# Side-chain variation in a minibinder against the BRCT domain of zebrafish CHD1L

The target is the BRCT domain of chromodomain-helicase-DNA-binding protein 1-like (CHD1L) from Danio rerio.

Target sequence: GLADFMRGVHVYFYNMAATEKKKLTRYLITYDGDEEDLMSSHVTHIVGEVESPVHKQELQDLLHQYPQALLVKKNWLESCFASQRKVSVSKYVI

The site comprises a helical stretch from Thr25 to Tyr31, the strand residues Asp34 and Glu35, and nearby loops that include Leu2, Ala3, Asp32 and Asp37. A 77-residue minibinder faces it with its first two helices and their connecting loop.

Starting binder sequence: ETKEEVLRKIRKLKSIIYNDPDLTDEEIIMFAARIVVLGKRYDKAQGEKVSEAEQKRGDEDAKEEIEEILEEFEEEN

Here is the predicted structure of the unmutated complex.
């Protein structure tokens, strides 16, 4: 059977290189997750990097507006794909 | 999950196959397998149409679209 361990995971990518976003999106969708082009209440996880005070402020504003979303490092997705299961976010929450 | 949400996932997979020239044969096979699974999930998903007749027409259109996607994949491989 086809693995579906990312079912229910809706990712909004923040500040991610196009090639890397494309690769992660391919695996995310393969395992039944989804990628969201726009931030919304459907997003469960914001995946990205904080490289400046402007990025930090933007992400803080998003998290205030969408408090149900979790901000996580891309390594969370990579770990899920490598282990073929939805691993705990706790080590990857920013 | 609604029928429209399932169909959107199918269309996203098609878009990736068409627009990403670096997909491996393995990845294409996995995407095709996911499309087949999503087609079955579409049949069970909650419809958004007002009437039974409208839903049936929508279902027939969606199935044709899904079959066309899978046929294009098979013809290219």
């Amino acid at each position: 059977g086809l693995a579906d361990f990312m079912r229910g995971v809706h990712v909004y990518f923040y500040n991610m290189a196009a090639t890397e976003k494309k690769k992660l999106t391919r695996y995310l969708i393969t395992y039944d997750g989804d990628e969201e082009d726009l931030m919304s209440s459907h997003v469960t996880h914001i995946v990205g990097e904080v490289e400046s005070p402007v990025h930090k402020q933007e992400l803080q504003d998003l998290l205030h507006q969408y408090p149900q979303a979790l901000l996580v490092k891309k390594n969370w997705l990579e770990s899920c794909f490598a282990s073929q299961r939805k691993v705990s976010v706790s080590k990857y929450v920013i | 999950e609604t029928k429209e949400e399932v169909l959107r996932k199918i269309r996203k997979l098609k878009s990736i196959i068409y627009n990403d020239p670096d997909l491996t044969d393995e990845e294409i096979i996995m995407f095709a397998a996911r499309i087949v699974v999503l087609g079955k999930r579409y049949d069970k998903a909650q419809g958004e149409k007002v009437s039974e007749a409208e839903q049936k027409r929508g279902d027939e259109d969606a199935k044709e679209e899904i079959e066309e996607i899978l046929e294009e994949f098979e013809e290219e491989n």

All structures and binding outcomes here are computed, not measured. Each variant is made from, and compared with, the best design so far, termed the incumbent. All mutations are in the binder.

## Helices 1 and 2 against the target helix and N-terminus

The Ile16Val mutation shortens a helix 1 residue that packs on target Arg26. With this variant, binding is expected to increase relative to the starting design. Val16 packs on target Ile29, as binder Phe31 now does too, and the salt bridge to target Asp34 passes from binder Lys12 to Lys9. The smaller side chain may let both helices settle around this hydrophobic spot. The variant becomes the incumbent.

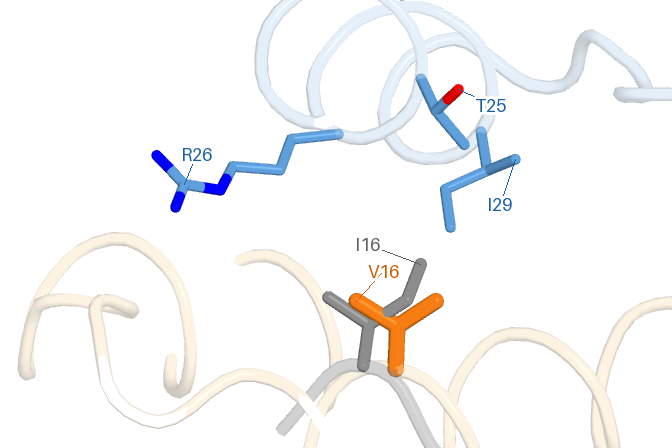
Ile16Val near target Thr25, Arg26 and Ile29, with the old side chain in gray, the new one in orange and target residues in blue. The close-ups each come from a single predicted structure, whose polar contacts are dashed; a bond that most other predictions lack is treated as absent in the text.

Ala33Arg replaces a helix 2 residue that only grazes target Leu2. In silico, affinity declines sharply relative to the incumbent. Arg33 packs on Leu2, but binder Val16 and Phe31 both lose target Ile29. A bulky side chain at this edge may tilt the binder off more useful packing. The mutation is dropped.

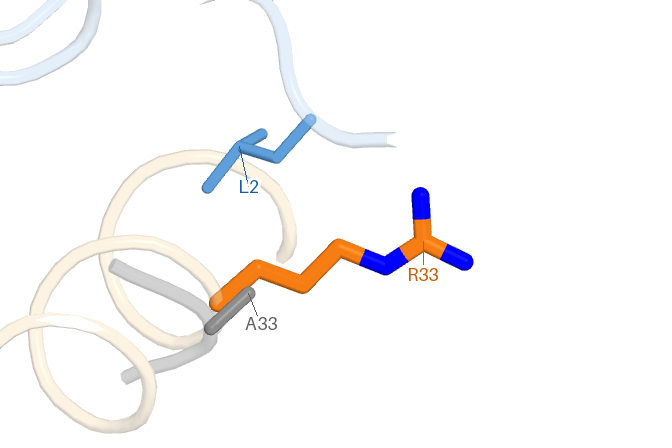
Ala33Arg beside target Leu2.

Val16Asp, Glu27Leu and Met30Tyr together alter the residues that respectively pack on target Ile29, pair with target Arg26, and rest on target Thr30 and Tyr31. The predicted change in binding is a large decrease. Tyr30 packs on target Leu2 and Thr30 and hydrogen-bonds to the Ala3 backbone, but Asp16 makes little contact with Ile29 and Leu27 cannot form the salt bridge. Putting charge against a hydrophobic group while removing it beside an arginine is plausibly costly, although the effects cannot be separated. None is retained.

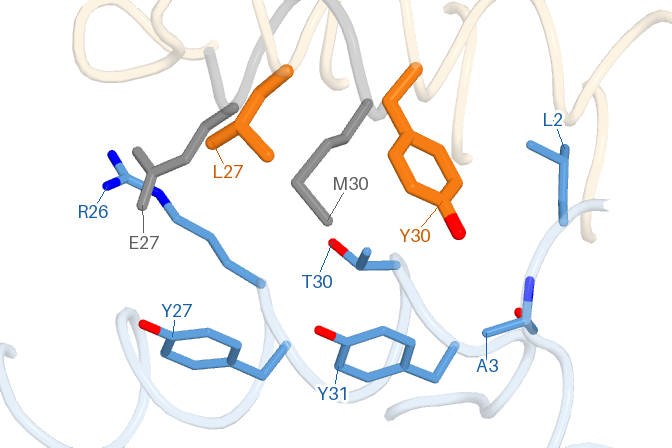
Met30Tyr and Glu27Leu with target Leu2, Ala3, Arg26, Tyr27, Thr30 and Tyr31.

## The connecting loop and the middle of helix 2

The next variant combines Asp22Glu, Met30Leu and Arg34Glu. Binder Asp22 lightly contacts target Lys22 and Arg26, and Met30 packs on target Thr30 and Tyr31. Binder Arg34 lies against target Leu2 and Asp32 and hydrogen-bonds to the backbones of Ala3 and Thr30. Binding is expected to fall far below that of the incumbent, which stays. No reliable pose emerges. Arg34Glu is a reasonable suspect, since glutamate cannot donate those hydrogen bonds and would bring negative charge near target Asp32.

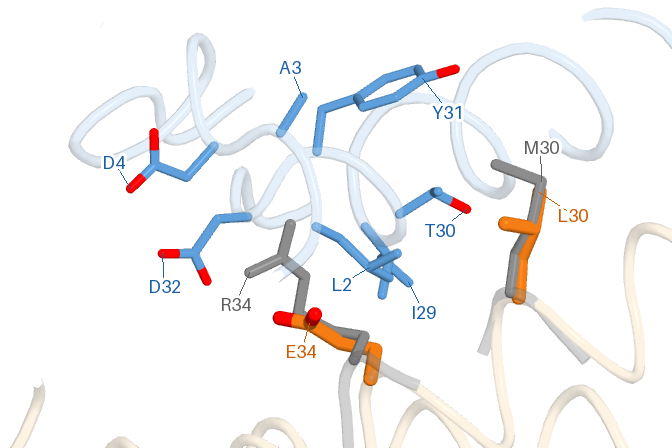
Arg34Glu and Met30Leu with target Leu2, Ala3, Thr30, Tyr31 and Asp32.

Asp20Glu and Leu23Tyr are paired with Arg34Phe. In the loop, Asp20 touches target Lys22 and forms a salt bridge with Arg26, on which binder Leu23 also packs, while Arg34 holds the target backbone. Modelled affinity declines steeply, and the variant is discarded. The binder cannot be placed with confidence. Phenylalanine offers no side-chain hydrogen bonds, and the larger loop residues may also crowd target Arg26.

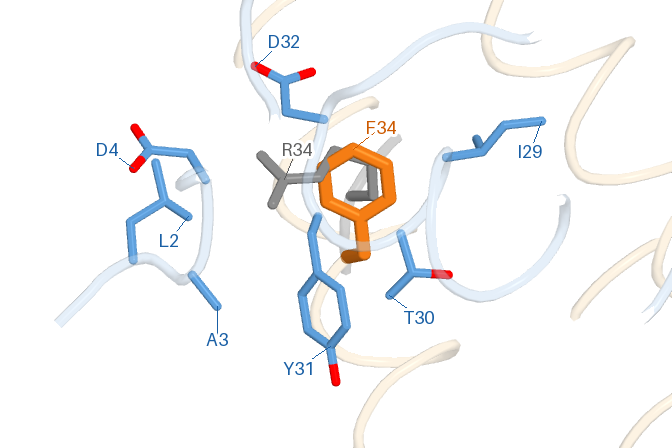
Arg34Phe with target Leu2, Ala3, Thr30 and Asp32.

## Helix 2 and the flanking charges

Arg41Lys changes a residue that forms a salt bridge with target Asp32 and packs on target Arg7 despite their shared charge. The computed effect on binding is a decrease. Lys41 keeps the salt bridge and remains near Arg7 but no longer packs on it, and binder Lys9 loses target Asp34. The flat guanidinium group may fit here better than an amine of equal charge. Arg41 stays.

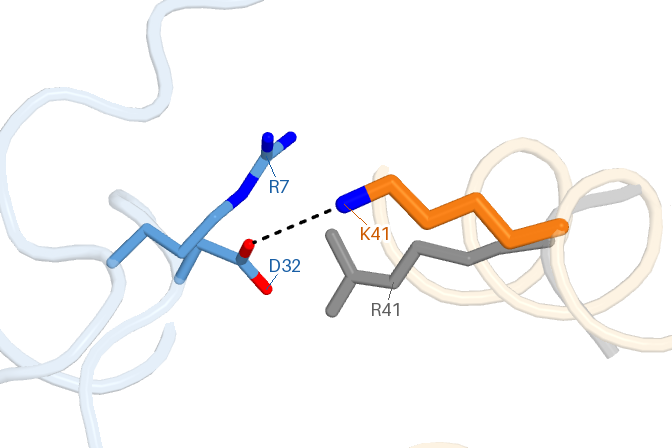
Arg41Lys with target Arg7 and Asp32.

Met30Ile alters the residue resting on target Thr30 and Tyr31, and the accompanying Lys40Arg alters one with no persistent target contact. Binding is expected to decrease relative to the incumbent. Ile30 merely brushes target Leu2 and Thr30, Arg40 makes no steady contact, and binder Phe31 loses target Ile29. A side chain branched at the β-carbon may be poorly shaped to reach this surface. Neither mutation is kept.

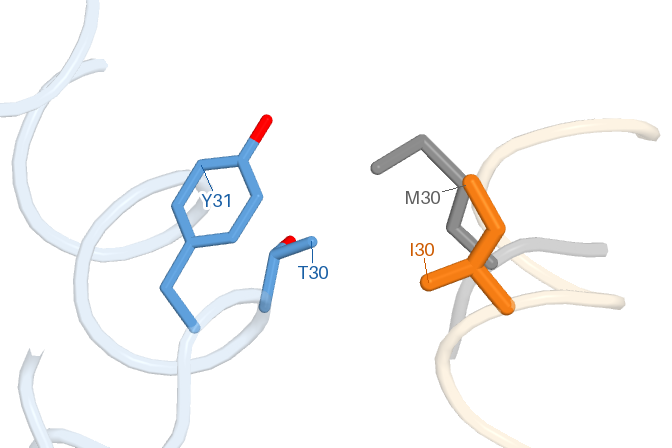
Met30Ile with target Thr30 and Tyr31.

Glu1Asp, Glu27Arg and Phe31Tyr are introduced together. Binder Glu1 and Glu27 form salt bridges with target Arg7 and Arg26, respectively, and Phe31 packs on target Arg26 and Ile29. In silico, affinity is much lower, so the incumbent stands. The prediction yields no dependable arrangement. Repulsion between Arg27 and target Arg26, or burial of the new tyrosine hydroxyl, could be responsible.

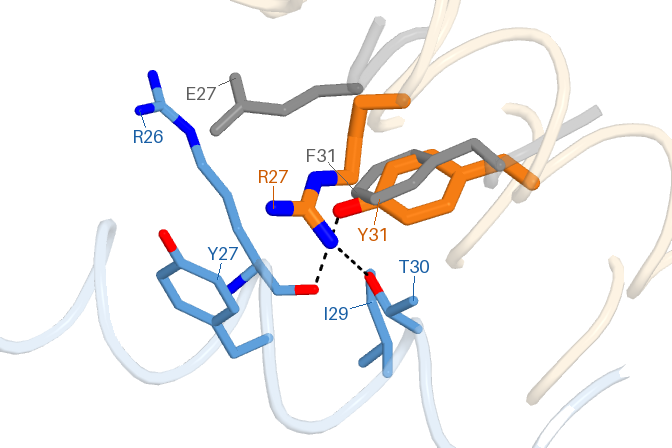
Phe31Tyr and Glu27Arg with target Arg26, Tyr27, Ile29 and Thr30.

Arg41Asn puts a short, neutral side chain in place of the arginine that contacts target Arg7 and Asp32. The predicted change is a decrease in binding. Asn41 has no lasting target contact. Binder Lys9 also releases Asp32 and Glu1 releases Arg7, while binder Arg8 and Lys12 gain bonds to the target's Glu35 backbone. As with lysine, the result suggests that arginine's reach and shape help secure this edge. The mutation is not adopted.

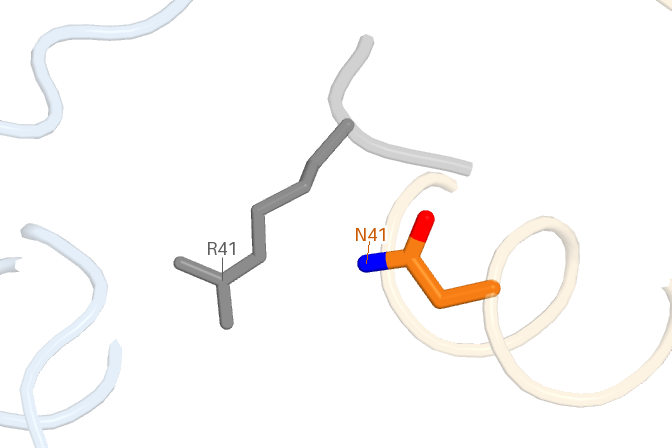
Arg41Asn, with the old binder laid onto the new pose and no target residue close enough to be drawn.

## Residues facing target Arg26 and Leu2

Leu23Lys and Ala33Pro replace a loop residue packed on target Arg26 and a helical residue at the fringe of target Leu2. Binding is expected to weaken relative to the incumbent. Lys23 scarcely reaches Arg26, Pro33 packs on Leu2, and binder Val16 moves from target Ile29 to Thr25. Lysine may be repelled by the arginine, and proline may distort helix 2. Both mutations are set aside.

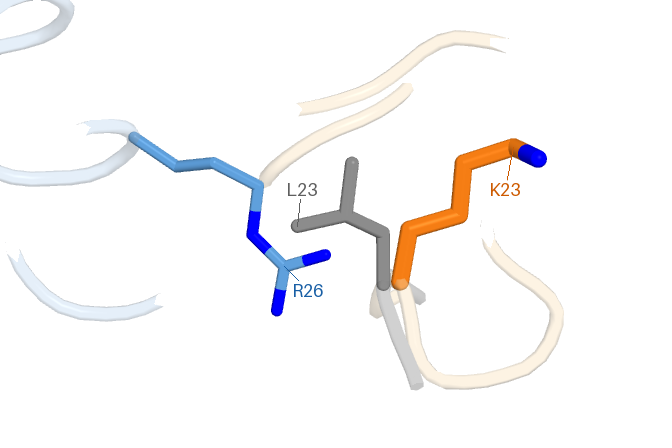
Leu23Lys beside target Arg26, with the old binder laid onto the new pose.

Glu1Lys, Leu23Ala and Glu27Lys affect the salt bridge to target Arg7 and both the packing and a salt bridge at target Arg26. Computed affinity drops far below that of the incumbent, which is retained. No well-defined complex is obtained. Each new lysine would face a target arginine, and alanine offers little packing surface, so all three may contribute.

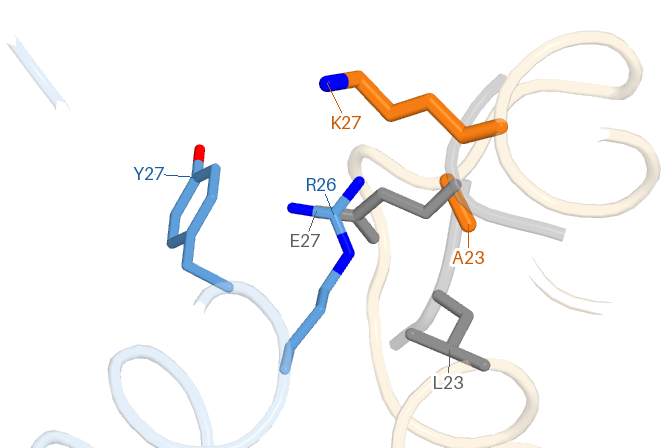
Glu27Lys and Leu23Ala with target Arg26 and Tyr27.

Glu27Asn and Arg34Leu neutralize the acid paired with target Arg26 and the arginine bonded to the target's Ala3 and Thr30 backbone. The modelled result is a large decrease in binding, and the variant is rejected. Its pose is uncertain. Leucine might still pack on target Leu2 but cannot supply the hydrogen bonds, and asparagine cannot replace an ion pair.

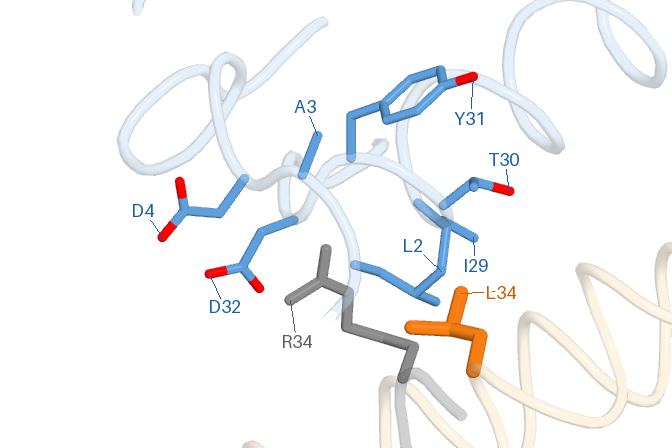
Arg34Leu with target Leu2, Ala3, Thr30 and Asp32.

## The central patch and its periphery

Leu13Lys, Met30Leu and Arg41Tyr change residues that respectively contact target Ile29, target Thr30 and Tyr31, and target Arg7 and Asp32. Binding is expected to decrease greatly, leaving the incumbent in place. There is no trustworthy pose to inspect. Lysine would bring charge against Ile29, and tyrosine would forfeit the salt bridge to Asp32, but no individual effect is isolated.

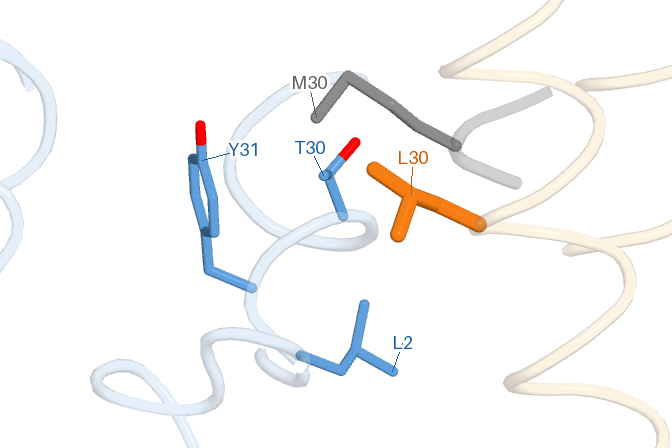
Met30Leu with target Leu2, Thr30 and Tyr31.

Val37Glu and Gly39Asp in helix 2 are combined with Ala62Val in helix 4. None of the original residues touches the target steadily. In silico, affinity improves over the incumbent. Glu37 forms a salt bridge with target Arg7, which binder Glu1 gives up, although it also lies near the like-charged target Asp32. Asp39 and Val62 make no steady target contact. The new ion pair may help, as may effects on the binder's own fold, and the contacts do not settle which. All three are carried forward.

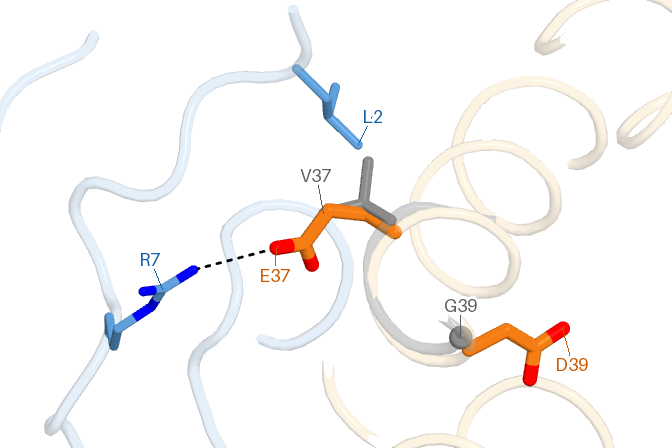
Val37Glu and Gly39Asp with target Leu2 and Arg7.

Lys12Val is next combined with Met30Leu. Binder Lys12 packs on target Ile29 and Glu35 and forms a salt bridge with the latter, while Met30 rests on target Thr30 and Tyr31. The predicted change in binding is an increase. The pose shifts, with Val12 keeping Ile29 and Leu30 adding target Tyr27 to the methionine's contacts. Binder Lys9 leaves target Asp32 to pack on Ile29 and pair with Asp34. Better nonpolar packing may outweigh the lost salt bridges, though neither mutation can be credited alone. The result suggests that the earlier Leu30 variants suffer from their other mutations. This variant becomes the incumbent.

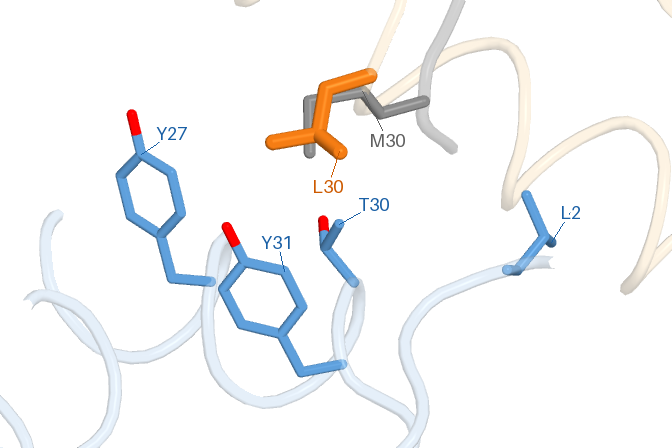
Met30Leu with target Leu2, Tyr27, Thr30 and Tyr31.

Arg8Ser, Leu13Phe and Leu30Pro are applied together. Binder Arg8 forms salt bridges with target Glu35 and Asp37 and hydrogen-bonds to the Glu35 backbone. Leu13 packs on target Arg26 and Ile29, and Leu30 on target Tyr27, Thr30 and Tyr31. Binding is expected to decrease markedly. Phe13 adds a contact with Thr30, but Ser8 has no steady partner and Pro30 hardly touches Thr30. The lost ion pairs and packing, perhaps with a distorted helix, probably outweigh that addition. The incumbent is unchanged.

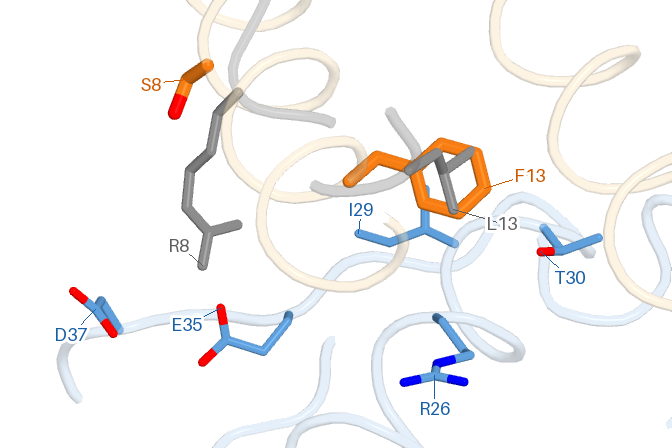
Leu13Phe and Arg8Ser with target Arg26, Ile29, Thr30, Glu35 and Asp37.

## The complete interface

The best design overall carries Lys12Val, Ile16Val, Met30Leu, Val37Glu, Gly39Asp and Ala62Val. Its interface is modelled with confidence, and its predicted binding is far better than that of the starting design.

Final binder sequence: ETKEEVLRKIRVLKSVIYNDPDLTDEEIILFAARIVELDKRYDKAQGEKVSEAEQKRGDEDVKEEIEEILEEFEEEN

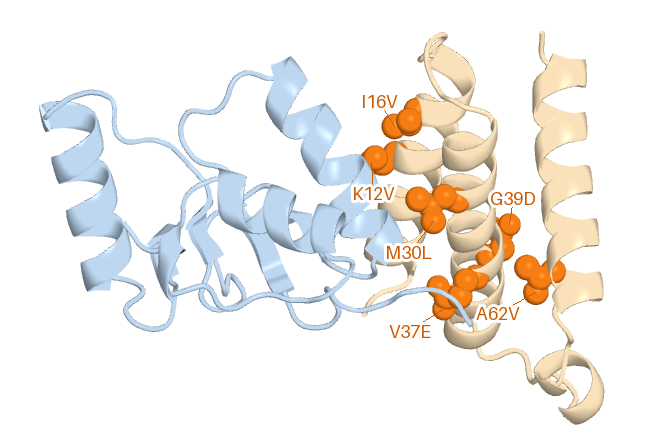
The final complex, with the target in pale blue, the binder in pale orange and side chains that differ from the start as orange spheres.

The predictions favor a nonpolar center over the target helix. Binder Val12, Leu13, Val16, Leu30 and Phe31 together cover target Arg26, Tyr27, Ile29, Thr30 and Tyr31. Only the preference for valine over isoleucine at position 16 is tested in isolation.

Around this center, the favored design keeps arginine at binder position 34 to bond with the target backbone, at 41 to pair with target Asp32, and at 8 to reach target Glu35 and Asp37, with binder Lys9 pairing with target Asp34. Acids suit the area around target Arg26, where binder Asp20 forms a salt bridge and Glu27 ends up hydrogen-bonded to target Tyr27. Binder Glu37 finishes packed on target Leu2, so its earlier salt bridge appears dispensable.

Single mutations argue against arginine at binder position 33 and against lysine or asparagine at 41. Combined mutations argue, less directly, against replacing Arg34, adding charge at 13 or 16, placing positive residues at 23 or 27, and using isoleucine, tyrosine or proline at 30. An added contact is not enough to improve predicted binding when the central packing or its polar anchors are lost.